Target: a bacterial protein adenylyltransferase.

Target sequence: MNFDYEKNKDSDMNKDPFKEYLKESEPDKRSKGYAWSTAIGLQAVDGLKPSKYLIDTAIQNIEGKITIKEAQDIIDSYYEERPEASDGERTEEADKVSARIAGILSETAFSFSPNEYISIHRKLFQGIYKHAGKIRDYNITKKEWVLDGATVIYGSASELRATLEYDFSQEKSFSYKGLSMNDIIHHFAVFVSGLWQIHIFGEGNTRTTAVFFIKYLQSLGFSVTNDMFAENAWYFRNALVRANYTNLQKGIYETTEYLEVFLRNLLLNEKNELHNRNLHIRGLMK

Starting minibinder: GEVEVTEEQLSPAEREFIRRVAPLAVRWGKYKAFQLYGAKHPELLDIKIRVFRNGKRLRIEYNLRFRIEVDGRERVVTRTIRFLTNEDGSLEAL

Backbone model:
């Protein structure tokens, strides 16, 4: 009788473990719940989904049974012992990067600099990408679902370091004094979409940008503790894309409006509807 | 192939597009001014635009004049930013 009750209780916890942790009264558990739920959710910007093993490992860390370092080591060991578990679905990447994002989000240290942005990429992708923490020296294009397979203009390979340094210097000198929240949100949308557009890495630009941006917002004193990145990472990517896309024949122009809606929900706890299909240019071409 | 076109030879949609792309050209121009001269606060003074048509494609040249400060002295520099509209209407940097 008691065994059956406990077995059903365990099954129920597997449905949505992070939702209850975000409501947890214990600050340490709530903070870990945020870090893991966000880290796992961010894999969606590249269509990735972590394994159940990663989710179970995350719960052990939230419950205080293991440290974040131990969680990362457990995931690394899992894949070292099981070469067949590494697959074309990129589950190993999703698991390892999730644990690394959770680690970064659990740290309070942050320096607003190009080197910090590059260091985050290195930390996320070391041993996964040969180019972890390296600025690309070649031009790239990437097809975007929200653009019906079209691409965005990225920074030129010959100018990436200077472009990054320029954007950081402009943001560092920017004054928030006297601005309304609407103006602040617009400014953040322009900053983060511009940073993302540079695309200084060969891969991993969106997850790196999201992690950096979260840390930056926290360093400025914003409460970034809700489930917006956990639940809406795919929307965030598509909003960044729409902030940087213009097409003459389709009559489509770049707009930060969708990203600003996301940021209003993130920073002001508004409840605006976030529908990826409303961002998709195929509906506009009708 | 290419023919330079005047504002009057552009459709209203093409003129609007060129206006709406100008901020991107200015942003790229400021990156270039920083890269070449170390200018952290280039001030845009003027934009001159030349447009060249080849079929459905437009090549758009934004000639940007910036006031910059180098070693405590003001200079005026010119940067040309070039975009191409592909046949599908997408924008490409040259």
């Amino acid at each position: 009788m008691n065994f059956d009750y406990e077995k059903n209780k365990d099954s129920d916890m597997n449905k949505d473990p992070f939702k209850e942790y975000l409501k947890e009264s214990e600050p340490d558990k709530r903070s870990k719940g945020y870090a893991w739920s966000t880290a796992i959710g961010l894999q969606a910007v590249d269509g990735l989904k972590p394994s159940k093993y990663l989710i179970d490992t995350a719960i052990q860390n939230i419950e205080g049974k293991i440290t974040i370092k131990e969680a990362q080591d457990i995931i690394d060991s899992y894949y070292e012992e099981r070469p067949e578990a590494s697959d074309g679905e990129r589950t190993e990447e999703a698991d390892k990067v999730s644990a690394r994002i959770a680690g970064i989000l659990s740290e309070t240290a942050f320096s607003f600099s190009p080197n910090e942005y590059i260091s985050i990429h290195r930390k996320l992708f070391q041993g996964i990408y040969k180019h972890a923490g390296k600025i690309r020296d070649y031009n790239i294009t990437k097809k975007e679902w929200v653009l019906d397979g079209a691409t965005v203009i990225y920074g030129s390979a010959s100018e990436l370091r200077a472009t990054l340094e320029y954007d950081f210097s402009q943001e560092k000198s920017f004054s928030y004094k006297g601005l309304s929240m609407n103006d602040i949100i617009h400014h953040f949308a322009v900053f983060v979409s511009g940073l993302w557009q540079i695309h200084i890495f060969g891969e991993g630009n969106t997850r790196t940008t999201a992690v950096f941006f979260i840390k930056y917002l926290q360093s400025l004193g914003f409460s970034v503790t809700n489930d917006m990145f956990a639940e809406n990472a795919w929307y965030f990517r598509n909003a960044l894309v729409r902030a940087n896309y213009t097409n003459l024949q389709k009559g489509i122009y770049e707009t930060t409006e969708y990203l600003e809606v996301f940021l209003r929900n993130l920073l002001l706890n508004e409840k605006n509807e976030l529908h990826n299909r409303n961002l998709h240019i195929r509906g506009l071409m009708k | 192939g290419e023919v330079e076109v005047t504002e009057e030879q552009l459709s209203p949609a093409e003129r609007e597009f060129i206006r709406r792309v100008a901020p991107l050209a200015v942003r790229w121009g400021k990156y270039k001014a920083f890269q070449l001269y170390g200018a952290k606060h280039p001030e845009l003074l003027d934009i001159k635009i030349r447009v060249f048509r080849n079929g459905k494609r437009l090549r758009i040249e934004y000639n940007l004049r910036f006031r910059i400060e180098v070693d405590g002295r003001e200079r005026v520099v010119t940067r040309t930013i070039r975009f191409l509209t592909n046949e599908d209407g997408s924008l490409e940097a040259l």

Every structure and binding outcome here was predicted from a modelled interface, and none was measured.

## Step 1: Phe17 and Glu87

Binder Phe17 was changed to Leu and Glu87 to His. Phe17, in helix 1, had rested against the target loop of Thr246, Asn247 and Leu248, while loop residue Glu87 only grazed target Gln249. The predicted consequence for complex formation was a large loss, and the starting design remained the parent. The variant could not be placed reliably. Leucine may have covered the target loop less well than the ring, though neither substitution was tested alone.

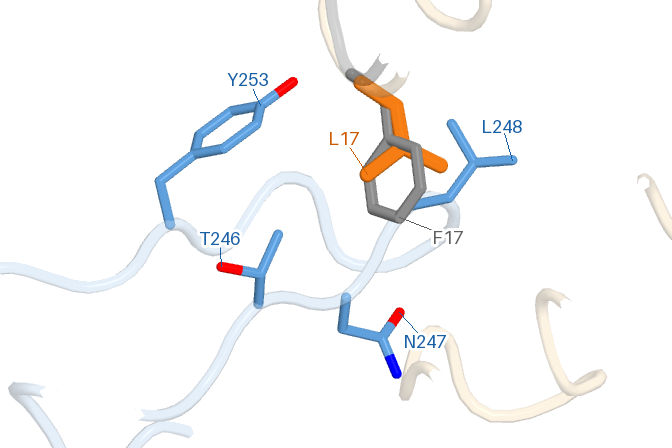
Phe17 to Leu, overlaid on the parent's pose, with the old side chain gray, the new one orange, and target Thr246, Asn247, Leu248 and Tyr253 blue. These views use one predicted model apiece and draw its polar contacts as dashes; the text goes by what most predictions agree on, which may be fewer bonds.

## Step 2: Tyr31 and Phe34

Binder helix 1 took Tyr31 to Glu and Phe34 to Tyr. Tyr31 had touched target Thr163, Tyr166 and Asp167, hydrogen bonding to the last, and Phe34 had lain against target Ala162, Glu165 and Tyr166. Predicted binding was sharply down, and the parent was kept. No dependable pose emerged. A likely cause was repulsion between the new glutamate and target Asp167.

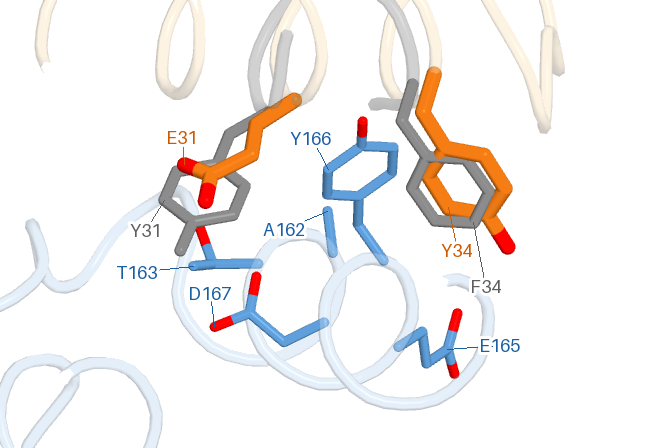
Tyr31 to Glu and Phe34 to Tyr, with target Ala162, Thr163, Glu165, Tyr166 and Asp167.

## Step 3: Arg27 and Phe83

The binder substitutions were Arg27 to Pro in helix 1 and Phe83 to Ile in strand 3. Arg27 had formed a salt bridge with target Asp167 and hydrogen bonds to target Gln197 and the Gly194 backbone. Phe83 had leaned on target Ile153. The pair left the modelled hold far looser than the parent's and was dropped. The binding geometry was uncertain, but proline could not supply arginine's polar contacts and probably disturbed the helix too.

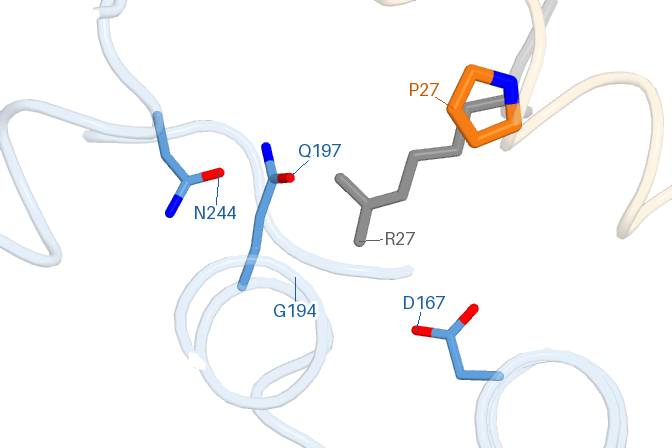
Arg27 to Pro, overlaid on the parent's pose, with target Asp167, Gly194, Gln197 and Asn244.

## Step 4: Ala13 and Lys40

Binder Ala13 went to Asp and Lys40 to Pro. Ala13, in helix 1, had brushed target Leu248 and Tyr253, and the backbone of loop residue Lys40 had hydrogen bonded to target Gln170. This binder was predicted to grip much worse, so the parent stayed. Both positions kept their contacts, but binder Pro42 came away from target Tyr166. That small change did not readily explain so large a loss.

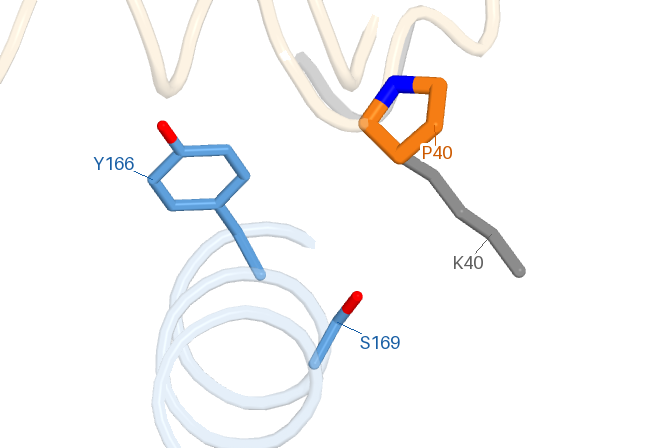
Lys40 to Pro, with target Tyr166 and Ser169.

## Step 5: Ala13 and Lys30

Ala13 to Trp was paired with Lys30 to Ala, both in binder helix 1. Ala13 had sat at the edge of target Leu248 and Tyr253, and Lys30 had lain against target Tyr166. Predicted affinity fell steeply, and neither substitution was kept. The complex had no trustworthy pose. Tryptophan may have crowded the interface rim, or alanine may have left the target tyrosine uncovered.

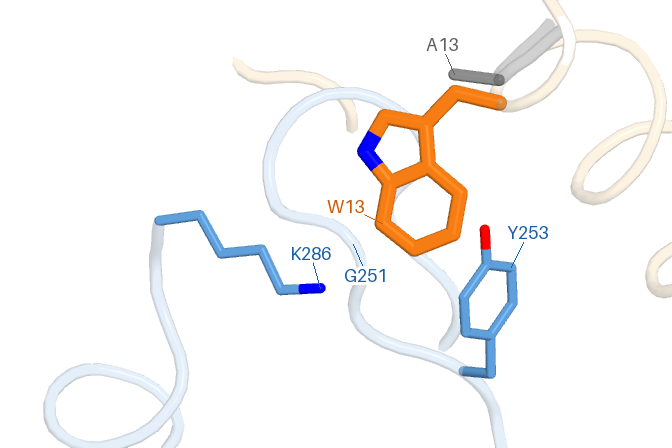
Ala13 to Trp, with target Gly251, Tyr253 and Lys286.

## Step 6: Phe17 and Leu91

The binder received Phe17 to Val in helix 1 and Leu91 to Ile in strand 4. Phe17 had covered target Thr246, Asn247 and Leu248, and Leu91 had touched target Ile153. The computed result was a large loss of binding, leaving the parent in place. The variant found no convincing position on the target. As in step 1, a smaller aliphatic residue had replaced Phe17, which suggested that the ring mattered, although both steps carried a second substitution.

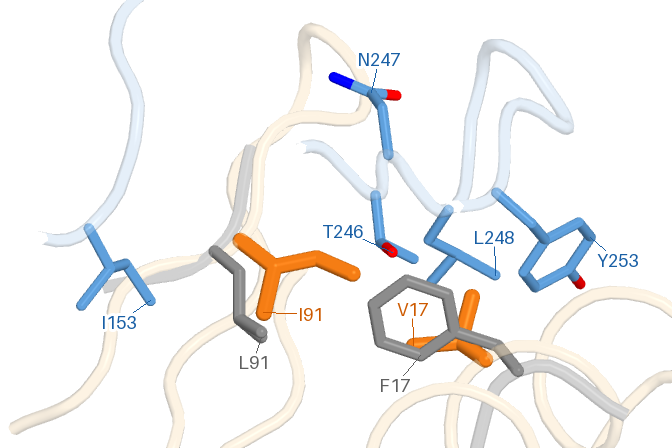
Phe17 to Val and Leu91 to Ile, overlaid on the parent's pose, with target Ile153, Thr246, Asn247, Leu248 and Tyr253.

## Step 7: Arg20 and Arg27

In binder helix 1, Arg20 went to Phe and Arg27 to His. Arg20 had rested on target Tyr253, and Arg27 had bonded to target Asp167, Gly194 and Gln197. The prediction put binding far down, and the pair was discarded. New contacts could not be assigned reliably. Histidine, shorter and mostly neutral, was probably a poor stand-in for arginine, and position 20 may also have contributed.

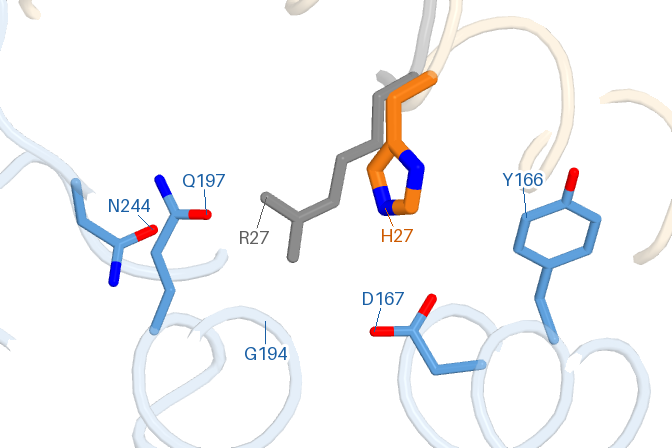
Arg27 to His, with target Tyr166, Asp167, Gly194, Gln197 and Asn244.

## Step 8: Glu16 and Gly89

Binder Glu16 was changed to Phe and Gly89 to Thr. Glu16, in helix 1, had scarcely reached target Tyr253, while Gly89, in strand 4, had shared a backbone-to-backbone hydrogen bond with target Leu248. The expected hold became much looser, and the parent stood. No pose was secure. Glycine tolerates close approaches and unusual backbone angles, so adding a side chain may have disrupted that bond.

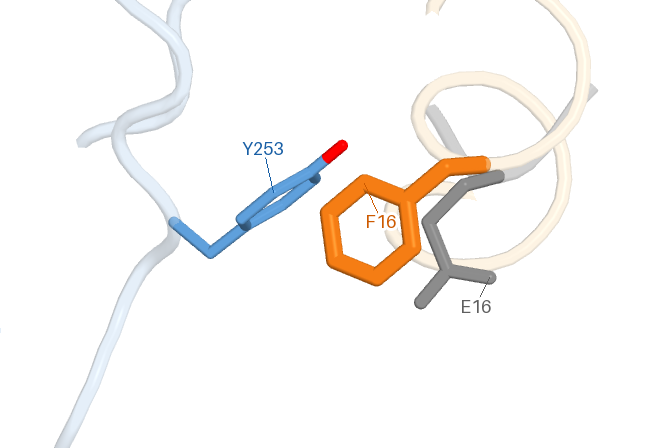
Glu16 to Phe, overlaid on the parent's pose, with target Tyr253.

## Step 9: Arg20 and Gly89

The binder took Arg20 to Thr and Gly89 to His. The helix arginine had contacted target Tyr253, and the strand glycine had paired with the backbone of target Leu248. The modelled grip was far worse, and the variant was set aside. Its placement was unresolved. Together with step 8, this hinted at little room for a side chain at position 89, though the loss of Arg20 could equally have been responsible.

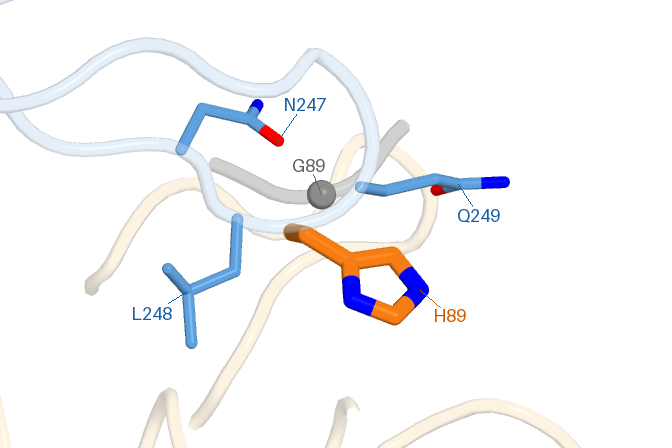
Gly89 to His, with target Asn247, Leu248 and Gln249.

## Step 10: Tyr31

The substitution was Tyr31 to Arg in binder helix 1. The tyrosine had lain against target Thr163 and Tyr166 and hydrogen bonded to target Asp167. Predicted affinity went up, and the variant became the parent.

Arg31 kept the packing against target Thr163 and Tyr166, formed a salt bridge with Asp167, and took over from binder Arg27 the hydrogen bonds to target Gln197 and the Gly194 backbone. Binder Trp28 gained contact with target Ile153, while binder Pro42 left target Tyr166. A long cation appeared to suit this acidic site, consistent with the predicted loss when glutamate was included in step 2.

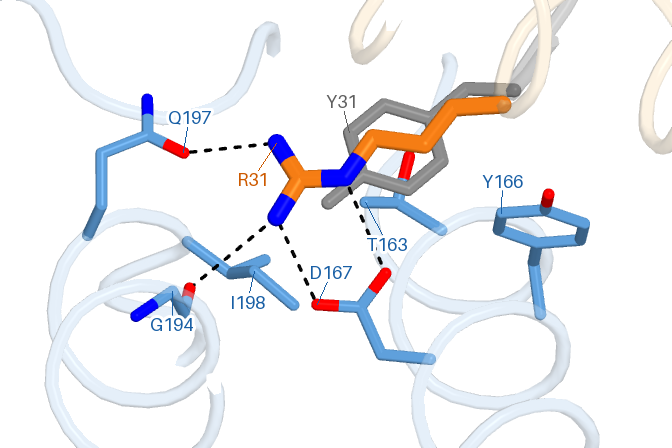
Tyr31 to Arg, with target Thr163, Tyr166, Asp167, Gly194, Gln197 and Ile198.

## Step 11: Lys30 and Arg31

Binder Lys30 went to Gln and its helix neighbour Arg31 to Lys. Lys30 had touched target Tyr166, and Arg31 had linked target Asp167, Gly194 and Gln197. The predicted effect on complex formation was a large loss, so the parent was retained.

Lys31 preserved the salt bridge but neither hydrogen bond, and Gln30 only skimmed target Tyr166. Binder Phe34 lost target Ala162, while the backbone of binder Glu87 gained a hydrogen bond to target Gln249. Charge alone seemed insufficient at position 31, probably because lysine's amine could not span several acceptors as arginine's broad guanidinium group did.

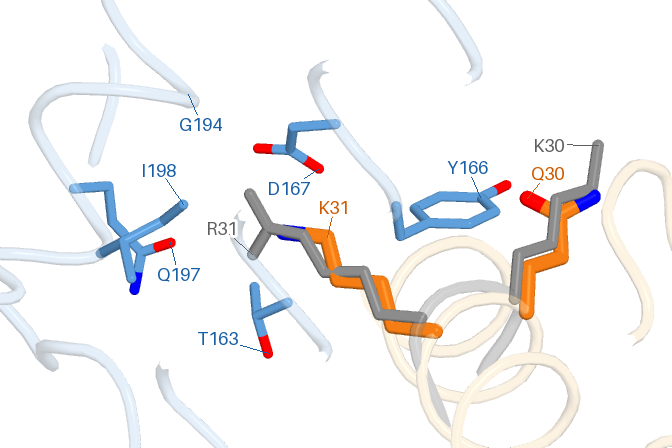
Arg31 to Lys and Lys30 to Gln, with target Thr163, Tyr166, Asp167, Gly194, Gln197 and Ile198.

## Step 12: Leu24 and Phe34

Binder helix 1 took Leu24 to Lys and Phe34 to Tyr. Leu24 had made only marginal contact with target Glu254, and Phe34 had covered target Ala162, Glu165 and Tyr166. The pair left the computed hold tighter and was carried forward.

Lys24 formed a salt bridge with target Glu254, and Tyr34 kept the ring's packing while adding a hydrogen bond to target Glu165. Each gave a carboxylate a partner, so either or both could have helped. The result also pointed to Glu31 as the likelier problem in step 2.

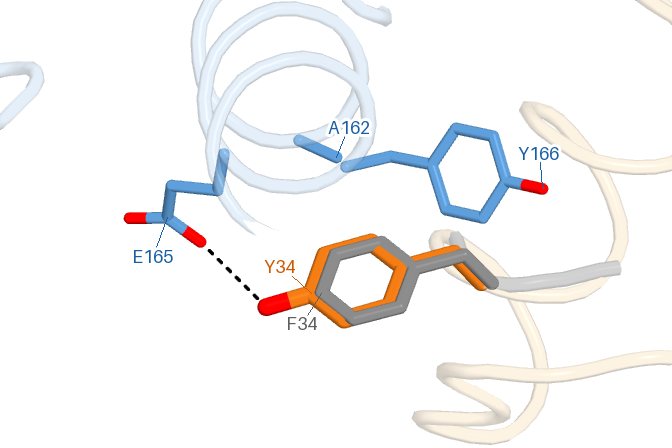
Phe34 to Tyr, with target Ala162, Glu165 and Tyr166.

## Step 13: Trp28 and Gln35

The substitutions were Trp28 to Phe and Gln35 to Phe in binder helix 1. Trp28 had touched target Ile153 and Gln197. Gln35 had lain against target Glu159 and Ala162 and hydrogen bonded to the backbone of target Ser158. This binder was predicted to grip better and became the parent.

Both phenylalanines kept their predecessors' packing partners, the hydrogen bond disappeared, and binder Phe83 regained a contact with target Ile153 that had lapsed since the start. Better nonpolar packing may have outweighed the lost bond, but neither substitution could be credited separately.

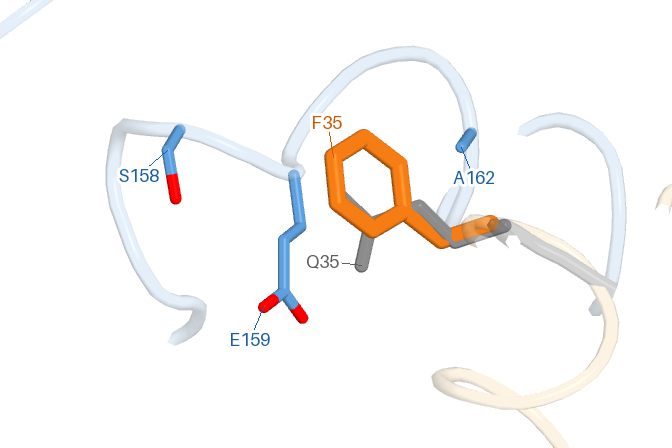
Gln35 to Phe, with target Ser158, Glu159 and Ala162.

## Step 14: Phe28 and Phe35

Binder Phe28 went to Arg and Phe35 back to Gln. From helix 1, the first ring had contacted target Ile153 and Gln197, and the second target Glu159 and Ala162. Predicted affinity went down, and both phenylalanines were kept.

Gln35 restored the bond to the backbone of target Ser158, but Arg28 found no lasting partner. Binder Lys32 and Ser90 also lost their packing against target Glu159 and Tyr245, respectively. Replacing a ring with a charge beside nonpolar target Ile153 was a plausible cause, though the reversion may have contributed.

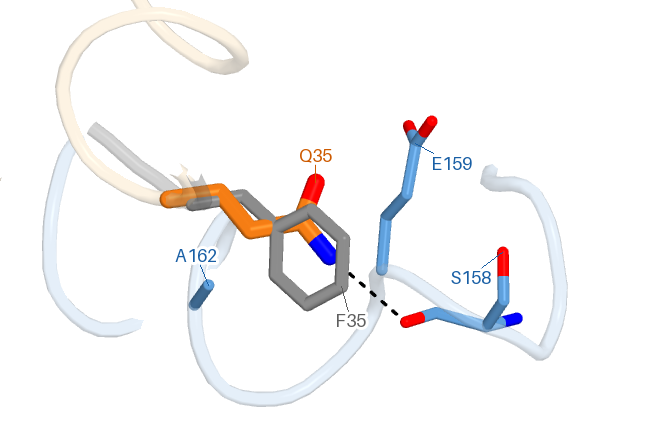
Phe35 to Gln, with target Ser158, Glu159 and Ala162.

## Step 15: Lys30 and Glu87

The binder received Lys30 to Gln in helix 1 and Glu87 to Asp in a loop. Lys30 had rested on target Tyr166, and the Glu87 backbone had hydrogen bonded to target Gln249. The pair made little difference to predicted complex formation, and the parent was unchanged. Gln30 still lay against target Tyr166, while Asp87 only brushed target Gln249. This apparent tolerance of Gln30 suggested that Arg31 to Lys had driven the loss in step 11.

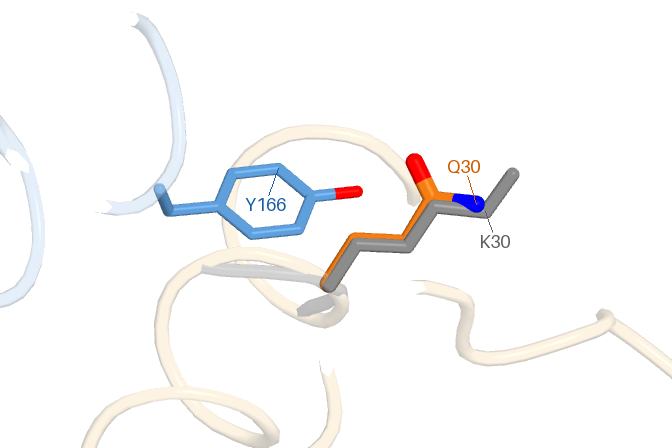
Lys30 to Gln, with target Tyr166.

## The resulting design

The best design came from step 13 and was predicted to bind far better than the start. It carried Leu24 to Lys, Trp28 to Phe, Tyr31 to Arg, Phe34 to Tyr and Gln35 to Phe.

Final sequence: GEVEVTEEQLSPAEREFIRRVAPKAVRFGKRKAYFLYGAKHPELLDIKIRVFRNGKRLRIEYNLRFRIEVDGRERVVTRTIRFLTNEDGSLEAL

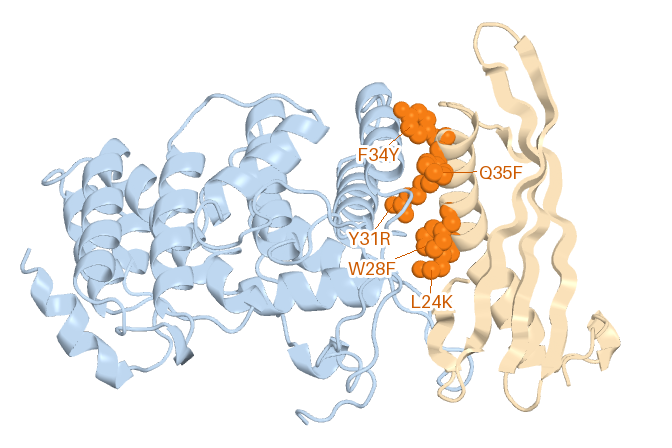
The final complex, with the target pale blue, the binder pale orange, and side chains that differ from the start as orange spheres.

## What the target wanted

The predictions favored a binder helix that met the target's acidic residues with long cations. The clearest case was arginine at position 31, which reached target Asp167, Gln197 and the Gly194 backbone together. In the final model, binder Lys24 and Arg27 paired with target Glu254, and binder Lys32 with target Glu159.

They also favored designs with aromatic binder residues among these charges: Phe17 on the target loop around Leu248, Phe28 on target Ile153, Phe35 on target Glu159 and Ala162, and Tyr34 on target Tyr166 with a hydrogen bond to Glu165. Outside the helix, binder Phe83 and Leu91 added nonpolar cover for target Ile153, and the backbone of binder residues 87 to 89 bonded to target residues 247 to 249.

The changes to avoid were less certain, because each came with a second substitution. The predictions disfavored binders with glutamate or lysine at 31, proline or histidine at 27, arginine at 28, a smaller aliphatic residue at 17, aspartate or tryptophan at 13, a replacement for Arg20, or a side chain in place of Gly89.